# Substitutions in an antibody Fv against a Bacillaceae voltage-gated potassium channel

Target channel sequence, possibly a single domain: MNYTNQDHIIIIGWNKKSESAINELLKSNQKVEVVLIDTLERSPVDVSNERVHYIQGSPTEKETLYKANINKAKSVIVFSDDTIPDSSLRDAKTLNVAIVV

Starting Fv: VH: DVQLQESGPSLVKPSQTLSLTCSVTGDSITITFWSWIRKFPGNRLEYMGFVFFNGFTEYNPSLKSRISITRDTSKNQYYLDLNSVTTEDTATYYCANLGDAYWGQGTLVTVSA VL: DIVLTQSPATLSVTPGNSVSLSCRASQSVSSALHWYQQKSHESPRLLIKYASKLMSGIPSRFSGSGSGTDFTLSINSVETEDFGMYFCQQGRFLLVTFGGGTKLEIK

Structure prediction before any mutation:
């Protein structure tokens, strides 16, 4: 469903690294909200936690990104497929933080 | 109406760099993922990689040491550079936004001495 | 790497008959499996998104089914404009892969 708040962190892709990152974000900042985007039919995260939200859809589709309110996000972090790691390149790029207009 | 158009050389010599431009009109490349795909003789499609709005890229591992995808948001263009080409890189190259199903017309690039 | 295996490689069919094309993924892609048609000298055309969602403008004789690893594209009563290549594409992961294709040709 649509996320309507702002200053949240959008996480693209569910894997072991993004699971760890979400847990660390929630632990280190008690006010942060996290919006996970993945194509999985069921949320892999516990959405009963009001700070954790799930948007089912492809991040390659504009509609999915708009449902996550990307224009109001603090940052977007991309976690690519763990099965094809270039760990030095992926680590540098998955730490890329950008505020999307 | 969104349109993508590939431009660049149709003939490249072995060992050189293949450089292509995708010009996008009718939409901004500042959101979503923008891809390059190629079709070999024999009709096999190969996904080459993408660039995301913030500059993040990911490449097909078979091309990783040779490929670079970049963008220029002020020109609404994104680019493919493929280094050290061989005749096996002869293909029709497409730029595409797969999520919203926009494809360029494709440009045939022949690698030949 | 996700491998998509399409079978058969070539399908010969008389117009009016129905066919099914198979796509098998090496690991689950959930429902994120898309089908394309590509005719000679044209760019790929998206037919089916998310295994079974028929795209606007695509004739209703096309349908898709499956989830996980096994997917089928069906064409009821093939018409002459349907001949060409058919590809499946997984969209579960950002690094996309395509199947090897099925050529649909006139018998």
């Amino acid at each position: 469903m649509n996320y309507t708040n702002q200053d949240h962190i959008i996480i693209i892709g569910w894997n072991k690294k993004s699971e760890s990152a979400i847990n660390e974000l929630l632990k280190s900042n008690q006010k942060v909200e996290v919006v996970l985007i993945d194509t999985l039919e069921r949320s892999p995260v516990d959405v009963s936690n009001e700070r954790v939200h799930y948007i089912q859809g492809s991040p390659t589709e504009k509609e999915t990104l708009y449902k996550a309110n990307i224009n109001k996000a603090k940052s977007v972090i991309v976690f690519s497929d763990d099965t094809i790691p270039d760990s030095s390149l992926r680590d540098a790029k998955t730490l890329n933080v950008a505020i999307v207009v | 109406d969104v349109q993508l158009q590939e431009s660049g050389p149709s003939l490249v010599k072995p060992s050189q760099t293949l450089s292509l431009t995708c010009s996008v009109t009718g939409d901004s490349i500042t959101i979503t993922f923008w891809s390059w795909i190629r079709k070999f003789p024999g009709n096999r499609l190969e996904y080459m990689g993408f660039v995301f709005f913030n500059g993040f890229t990911e490449y097909n591992p078979s091309l990783k040491s040779r490929i670079s995808i970049t963008r220029d948001t002020s020109k609404n263009q994104y680019y493919l550079d493929l280094n050290s080409v061989t005749t096996e890189d002869t293909a029709t190259y497409y730029c595409a936004n797969l999520g919203d199903a926009y494809w360029g017309q494709g440009t045939l690039v022949t690698v030949s001495a | 790497d996700i491998v998509l295996t399409q079978s058969p490689a070539t399908l010969s069919v008389t117009p009016g008959n129905s066919v099914s094309l198979s796509c098998r993924a090496s690991q689950s892609v959930s429902s994120a499996l898309h089908w394309y048609q590509q005719k000679s000298h044209e760019s790929p055309r998206l037919l089916i998104k998310y295994a079974s969602k028929l795209m606007s403008g695509i004739p209703s004789r096309f349908s898709g089914s499956g989830s996980g690893t096994d997917f089928t594209l069906s064409i009821n009563s093939v018409e002459t404009e349907d001949f060409g290549m058919y590809f499946c594409q997984q969209g579960r992961f950002l690094l996309v892969t395509f199947g090897g294709g099925t050529k649909l040709e006139i018998k």

H: and L: mark heavy- and light-chain residues, target residues have no prefix, and numbering is sequential along each chain. The starting site spanned a loop (S58 to E61), a helix (K62, L65, Y66), hydrophobic strand residues (I12, V76, V78) and a loop around S80. All structures and outcomes were computed, and none was confirmed by experiment.

## Trial 1

H:F52V/H:T57Q shrank a CDR-H2 ring that lay against I12, V76 and V78, and changed a threonine with no lasting contact. The variant finished about level in the prediction, so the starting design remained the current lead. Neither new residue engaged the target, and the contacts did not explain why losing the ring cost so little.

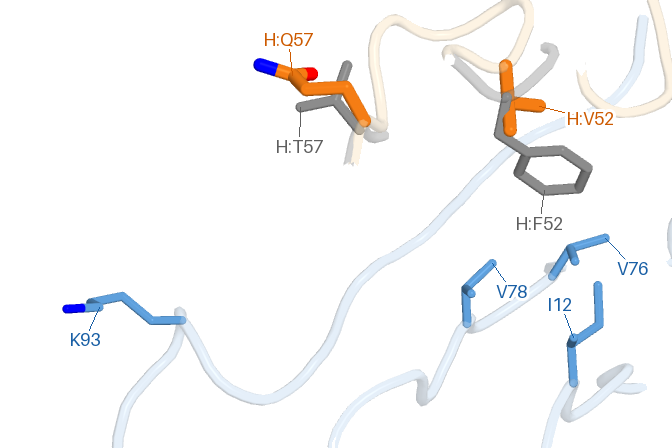
H:F52V/H:T57Q near I12, V76 and V78, with old side chains gray, new ones orange and target residues blue. The close-ups each come from a single predicted structure, whose polar contacts are dashed; the text counts only contacts that most of the models share.

## Trial 2

H:F53W enlarged a CDR-H2 ring that only grazed V76. The prediction was essentially a tie, and the substitution was not kept. Tryptophan rested on V101 while H:F52 lost I12, so gain and loss may have cancelled.

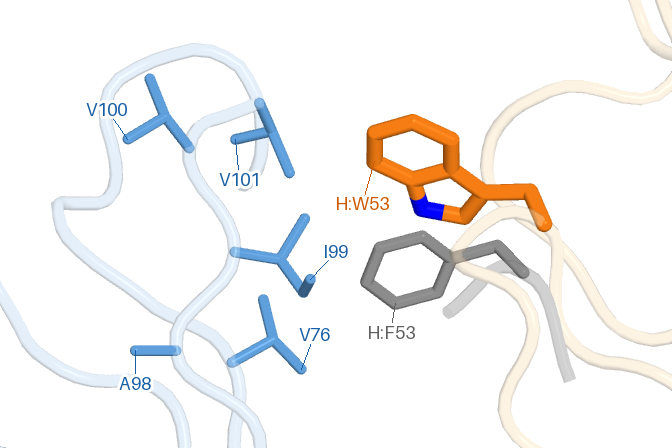
H:F53W with target V76 and A98 to V101.

## Trial 3

H:I31W/H:D100Y replaced a CDR-H1 isoleucine touching Y66 and a CDR-H3 aspartate skimming T60, E61 and K62. The pair came out far behind in the prediction and was dropped. The Fv could not be placed reliably. Either bulky ring might have crowded the helix or its adjoining loop.

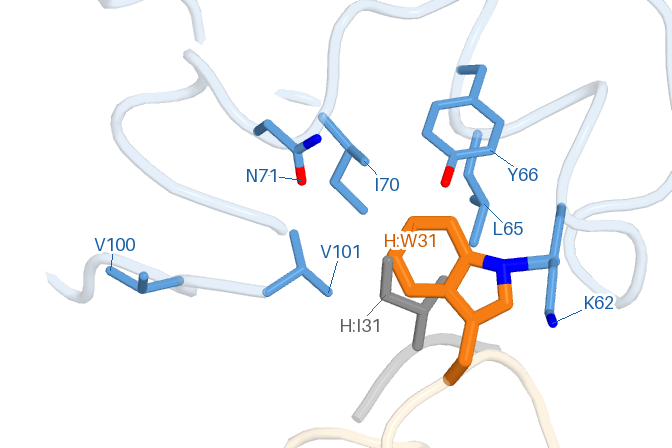
H:I31W with target K62, L65, Y66 and I70.

## Trial 4

H:T57P/L:Y50F/L:R92Q altered three loops. H:T57 had no regular partner, L:Y50 hydrogen-bonded to E61 and the S58 backbone, and L:R92 formed a salt bridge with D38 and touched L40. This variant fell far behind and was discarded. No dependable complex emerged. Losing the hydroxyl or the charge could have mattered, as could proline's constraint on the backbone.

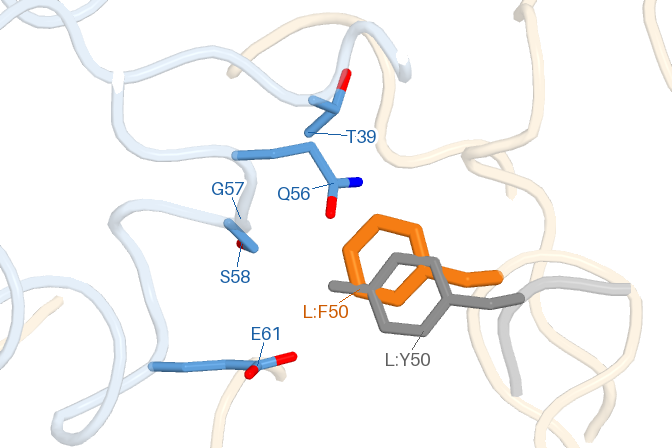
L:Y50F with target T39, S58 and E61.

## Trial 5

H:D100E/L:G91E put glutamate into both CDR3 loops, where H:D100 had skimmed T60 to K62 and L:G91 had grazed T39. The pair came out ahead in the prediction and became the current lead.

H:E100 lay against K62 and hydrogen-bonded to its backbone, while L:E91 hydrogen-bonded to S58 and T60. Elsewhere, H:F33 gained I12 and L:Y50 lost its packing against E61. The longer side chains plausibly brought carboxylates within reach of hydrogen-bond donors, though neither could be credited alone.

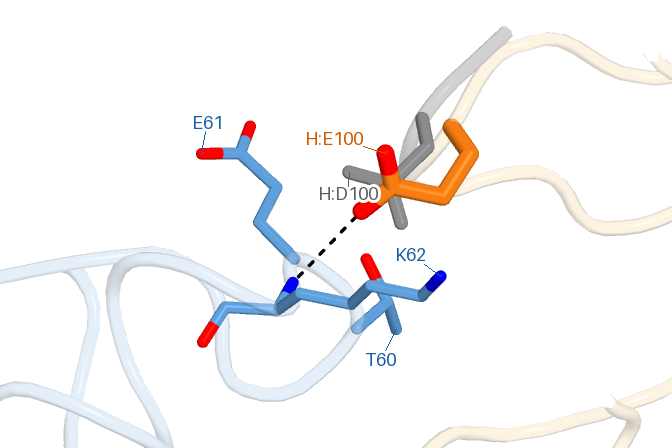
H:D100E with target T60, E61 and K62.

## Trial 6

H:G99Q/L:S31N changed a CDR-H3 glycine brushing T60 and E61 and a CDR-L1 serine brushing E41. The prediction put it far behind the current lead, which stood. There was no trustworthy arrangement to inspect, but glutamine may have needed more room than the glycine position offered.

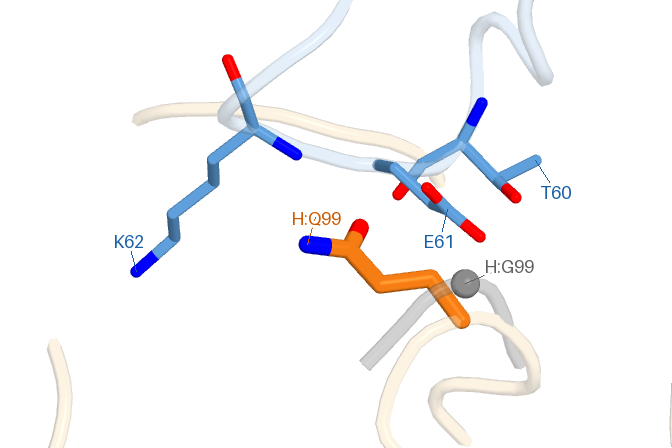
H:G99Q with target T60, E61 and K62.

## Trial 7

H:N97Q/H:G99S/L:S31N changed the same glycine and serine, plus an asparagine lightly touching T60. It came out far behind and was set aside.

H:Q97 still grazed T60, and L:N31 had no stable partner. H:S99 pressed against T60 and E61 and hydrogen-bonded to the T60 backbone, but H:E100 lost its hold on K62. Even a small side chain at H:99 may have displaced a more useful neighbor.

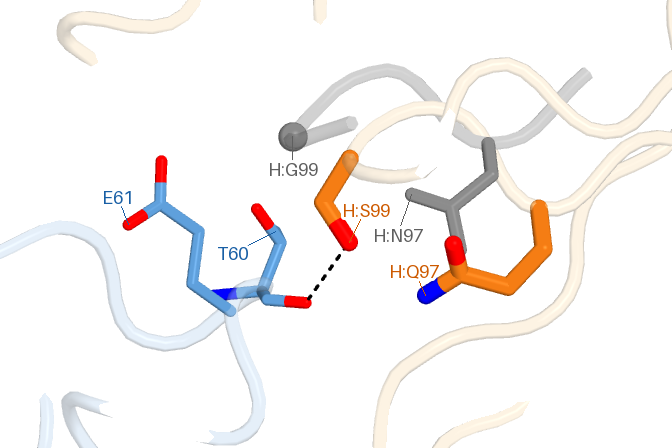
H:N97Q/H:G99S with target T60 and E61.

## Trial 8

H:F53L/H:G99P replaced a ring now resting on I70 and the glycine beside T60 and E61. This pair landed far behind in the prediction and was not kept. Its placement was uncertain. Every replacement of H:G99 had fared badly, suggesting a need for glycine's size or flexibility, although none was tested alone.

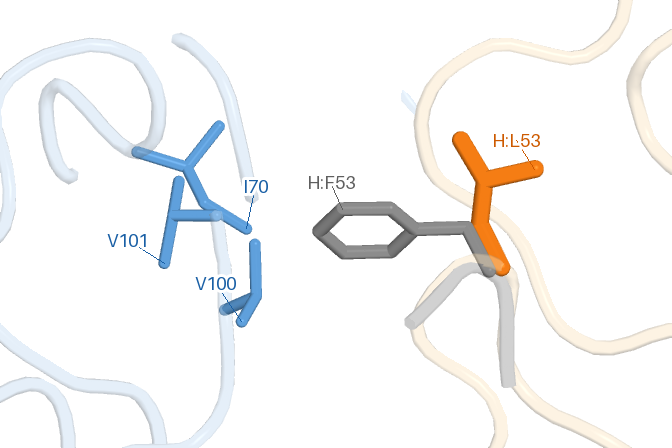
H:F53L, laid onto the earlier design's pose, with target I70, V100 and V101.

## Trial 9

H:E58Y exchanged a CDR-H2 glutamate that touched and hydrogen-bonded to S80. Tyrosine came out ahead in the prediction and was carried forward.

It only brushed D82, but the Fv repositioned. L:Y50 gained a hydrogen bond to S58 and the L:L94 backbone gained one to D82, while heavy-chain contacts with I12 and V78 disappeared. Removing a negative charge near acidic D81 and D82 may have allowed the new fit.

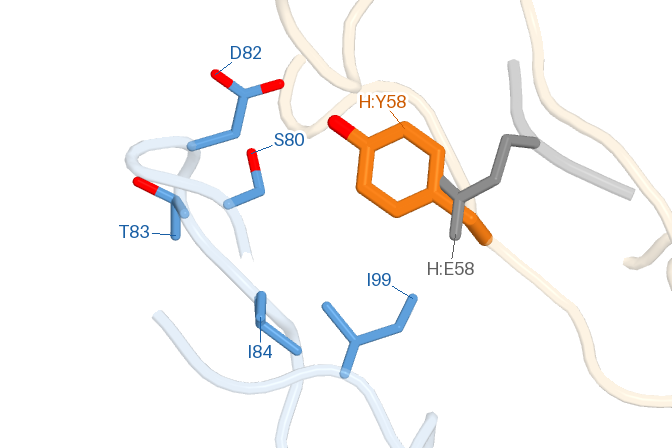
H:E58Y with target S80, D82 and I99.

## Trial 10

H:D27S/L:Y50W/L:L95W replaced an aspartate salt-bridged to K62, a tyrosine contacting T39 and S58, and a leucine whose backbone hydrogen-bonded to D82. The combination trailed far behind the current lead and was dropped.

In a shifted complex, H:S27 scarcely reached K62, L:W50 kept its packing without the S58 hydrogen bond, and L:W95 met I84. The backbone bonds to D82 vanished. New contacts, including a hydrogen bond from L:E91 to T60, apparently could not repay these polar losses.

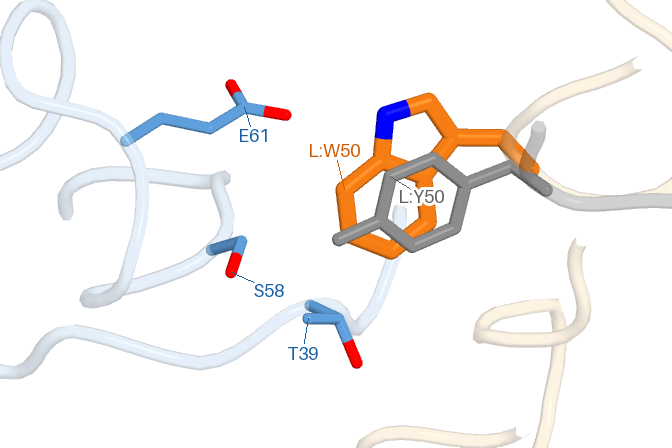
L:Y50W with target T39, S58 and E61.

## Trial 11

L:F93T removed a CDR-L3 ring lying against D82. It came out behind in the prediction, so phenylalanine stayed. Threonine found no lasting partner, and the hydrogen bonds from L:L94 to D82 and L:Y50 to S58 were lost, despite gains elsewhere. The ring probably helped seat the light chain.

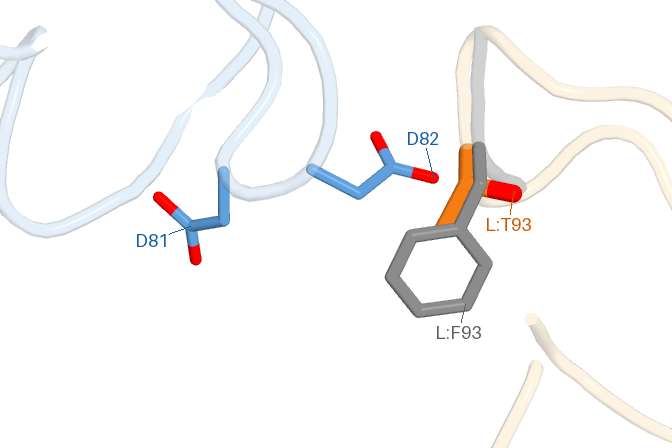
L:F93T with target D81 and D82.

## Trial 12

H:F33A/L:Y50W changed the CDR-H1 ring covering P59 and T60 and the tyrosine hydrogen-bonded to S58. The prediction placed the pair behind, leaving the current lead unchanged. The Fv moved, H:A33 kept only T60, and L:W50 again touched T39 and S58 without the hydrogen bond. Either loss could have been responsible.

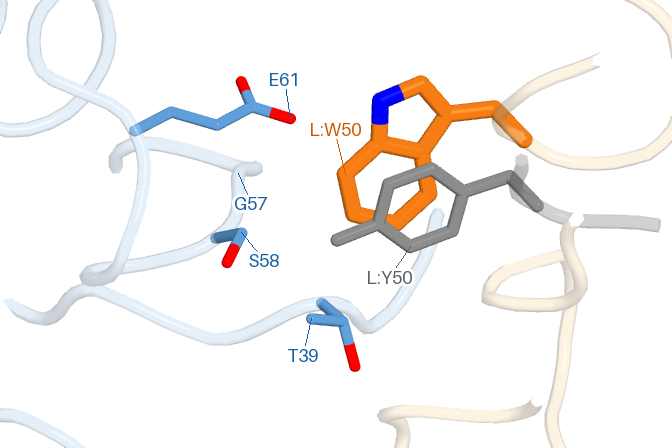
L:Y50W with target T39, G57, S58 and E61.

## Trial 13

H:N54R/H:F56S/H:E100D replaced an asparagine without a regular partner, a ring now against V97 and A98, and the glutamate holding K62. The variant came out far ahead in the prediction and became the current lead.

The Fv settled differently. H:R54 lay along V101 and hydrogen-bonded to the backbones of A73 and K74, while H:S56 skimmed I99 to V101. H:D100 kept the K62 backbone bond and touched E61. H:F50 gained I99, and H:F52 gained V101. Arginine seemed well suited here, since its stem can cover a hydrophobic residue while its tip donates to backbone carbonyls, but its contribution was not isolated.

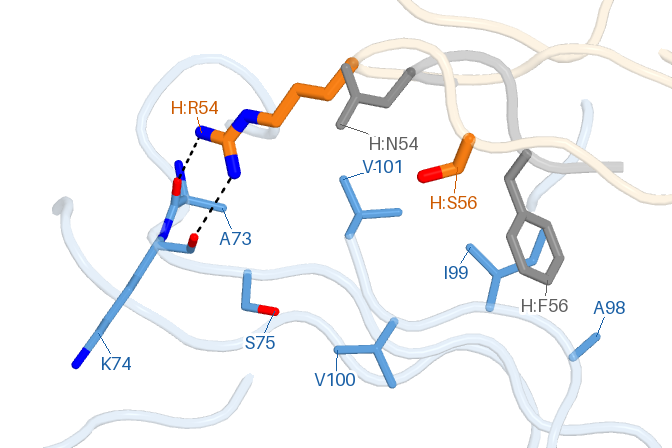
H:N54R/H:F56S with target A73, K74 and I99 to V101.

## Trial 14

H:I31L moved the branch point of a side chain nestled against L65, Y66 and I70. It came out neither ahead nor behind, and isoleucine was retained. Leucine contacted I70 and N71, while H:T32 and H:F33 took over L65. The helical surface apparently accepted either aliphatic shape.

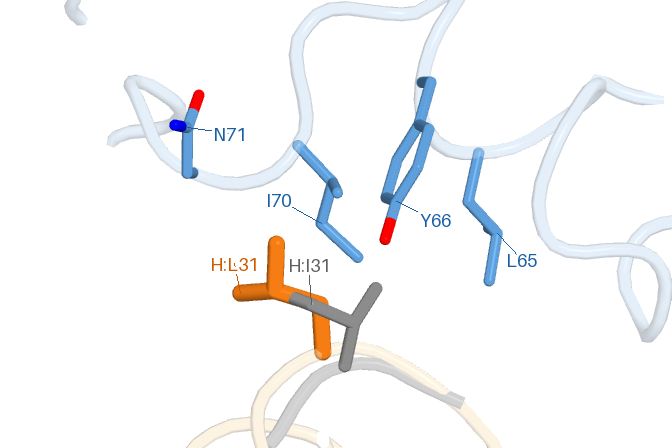
H:I31L with target L65, Y66, I70 and N71.

## Trial 15

H:D100L replaced the aspartate that touched E61 and hydrogen-bonded to the K62 backbone. This single substitution fell far behind in the prediction and was rejected. Leucine made no persistent contact, and H:F52, L:Y50 and L:F93 also lost packing. Leucine is similarly branched, but its side chain cannot accept a hydrogen bond, so the carboxylate probably anchored the wider interface.

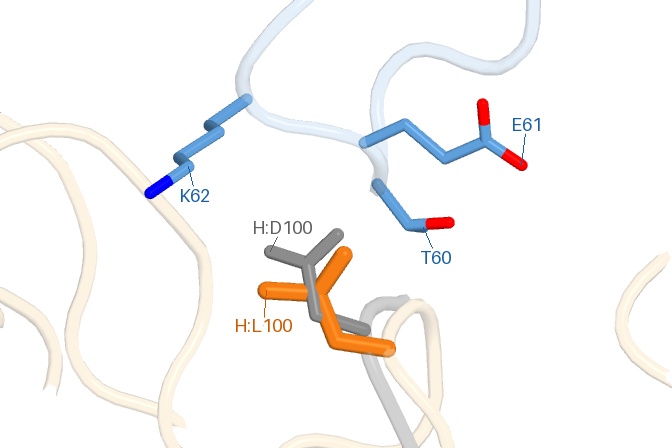
H:D100L with target T60, E61 and K62.

## Trial 16

H:F52L/H:R54K changed the ring against V76 and V101 and the arginine reaching A73, K74 and V101. The pair came out far behind, and the current lead held. The Fv moved, leaving lysine against V97, leucine just grazing it and H:F53 separated from V101. Positive charge alone seemed insufficient at H:54, although the missing ring may also have contributed.

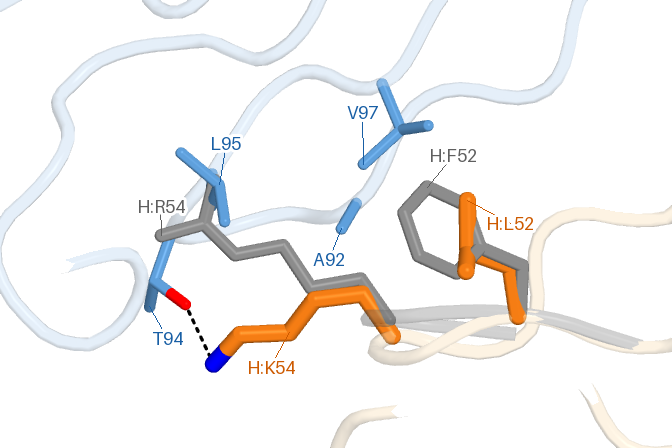
H:F52L/H:R54K, with the old binder laid onto the new pose, near target A92, T94, L95 and V97.

## Trial 17

H:F53L/H:D100A/L:F93L replaced a ring contacting I70, V76 and V101, the aspartate at E61 and K62, and a ring against D81 and D82. In the prediction it finished behind and was not adopted.

In a rearranged complex, H:L53 met I70 and V97, L:L93 met G13 and S80, and H:A100 had no stable partner. H:R54 lost its bond to A73. The missing carboxylate was a likely contributor, perhaps partly offset by the new packing.

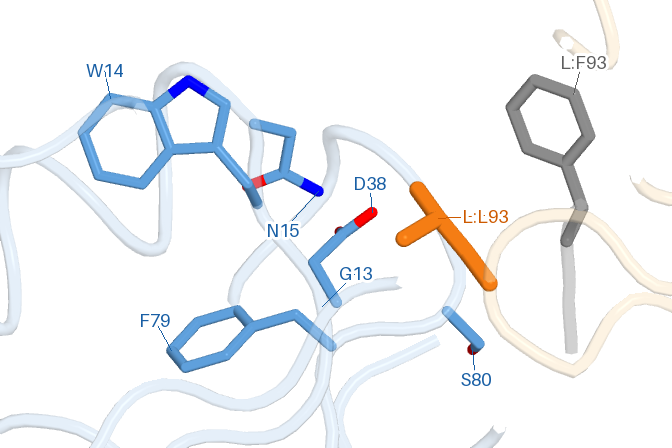
L:F93L, with the old binder laid onto the new pose, near target G13, F79 and S80.

## The final design and what the target wants

The best design came from trial 13 and stood far ahead of the start in the prediction, with a confidently modelled interface. It carried H:N54R/H:F56S/H:E58Y/L:G91E, with H:100 back at aspartate.

Final Fv: VH: DVQLQESGPSLVKPSQTLSLTCSVTGDSITITFWSWIRKFPGNRLEYMGFVFFRGSTYYNPSLKSRISITRDTSKNQYYLDLNSVTTEDTATYYCANLGDAYWGQGTLVTVSA VL: DIVLTQSPATLSVTPGNSVSLSCRASQSVSSALHWYQQKSHESPRLLIKYASKLMSGIPSRFSGSGSGTDFTLSINSVETEDFGMYFCQQERFLLVTFGGGTKLEIK

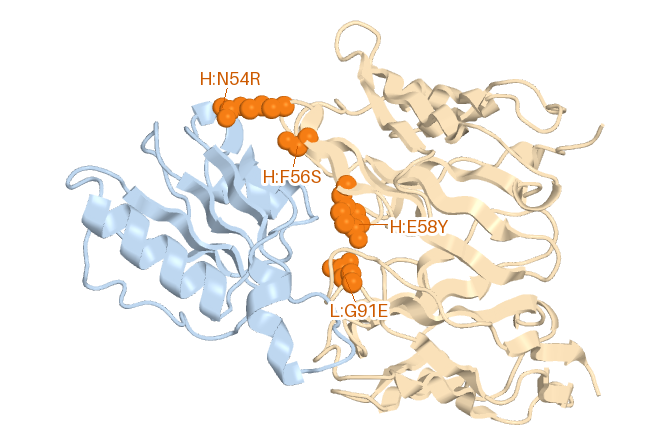
The final complex, with the target pale blue, the binder pale orange and side chains that differ from the start as orange spheres.

Around S58 to K62, the predictions favored polar partners. The clearest was a carboxylate at H:100, aspartate or glutamate, bonded to the K62 backbone. Salt bridges from H:D27 to K62 and L:K49 to E61 accompanied it, as did the hydrogen bond from L:Y50 to S58. L:E91 arrived in a favorable pair, but its hydrogen bonds did not persist in the final complex.

Over the hydrophobic surface, the predictions favored isoleucine or leucine at H:31 and aromatic residues in CDR-H2: H:F52 and H:F53 against V76 and V101, and H:F50 and H:Y58 against I99. Arginine at H:54, introduced together with a small H:56, reached the A73 and K74 backbone. On the light chain, phenylalanine at L:93 suited D81 and D82.

The predictions argued against a nonpolar residue at H:100, glutamate at H:58 and threonine at L:93. Less firmly, because these substitutions came in groups, they also disfavored replacing H:G99 or L:Y50, or exchanging H:R54 for lysine.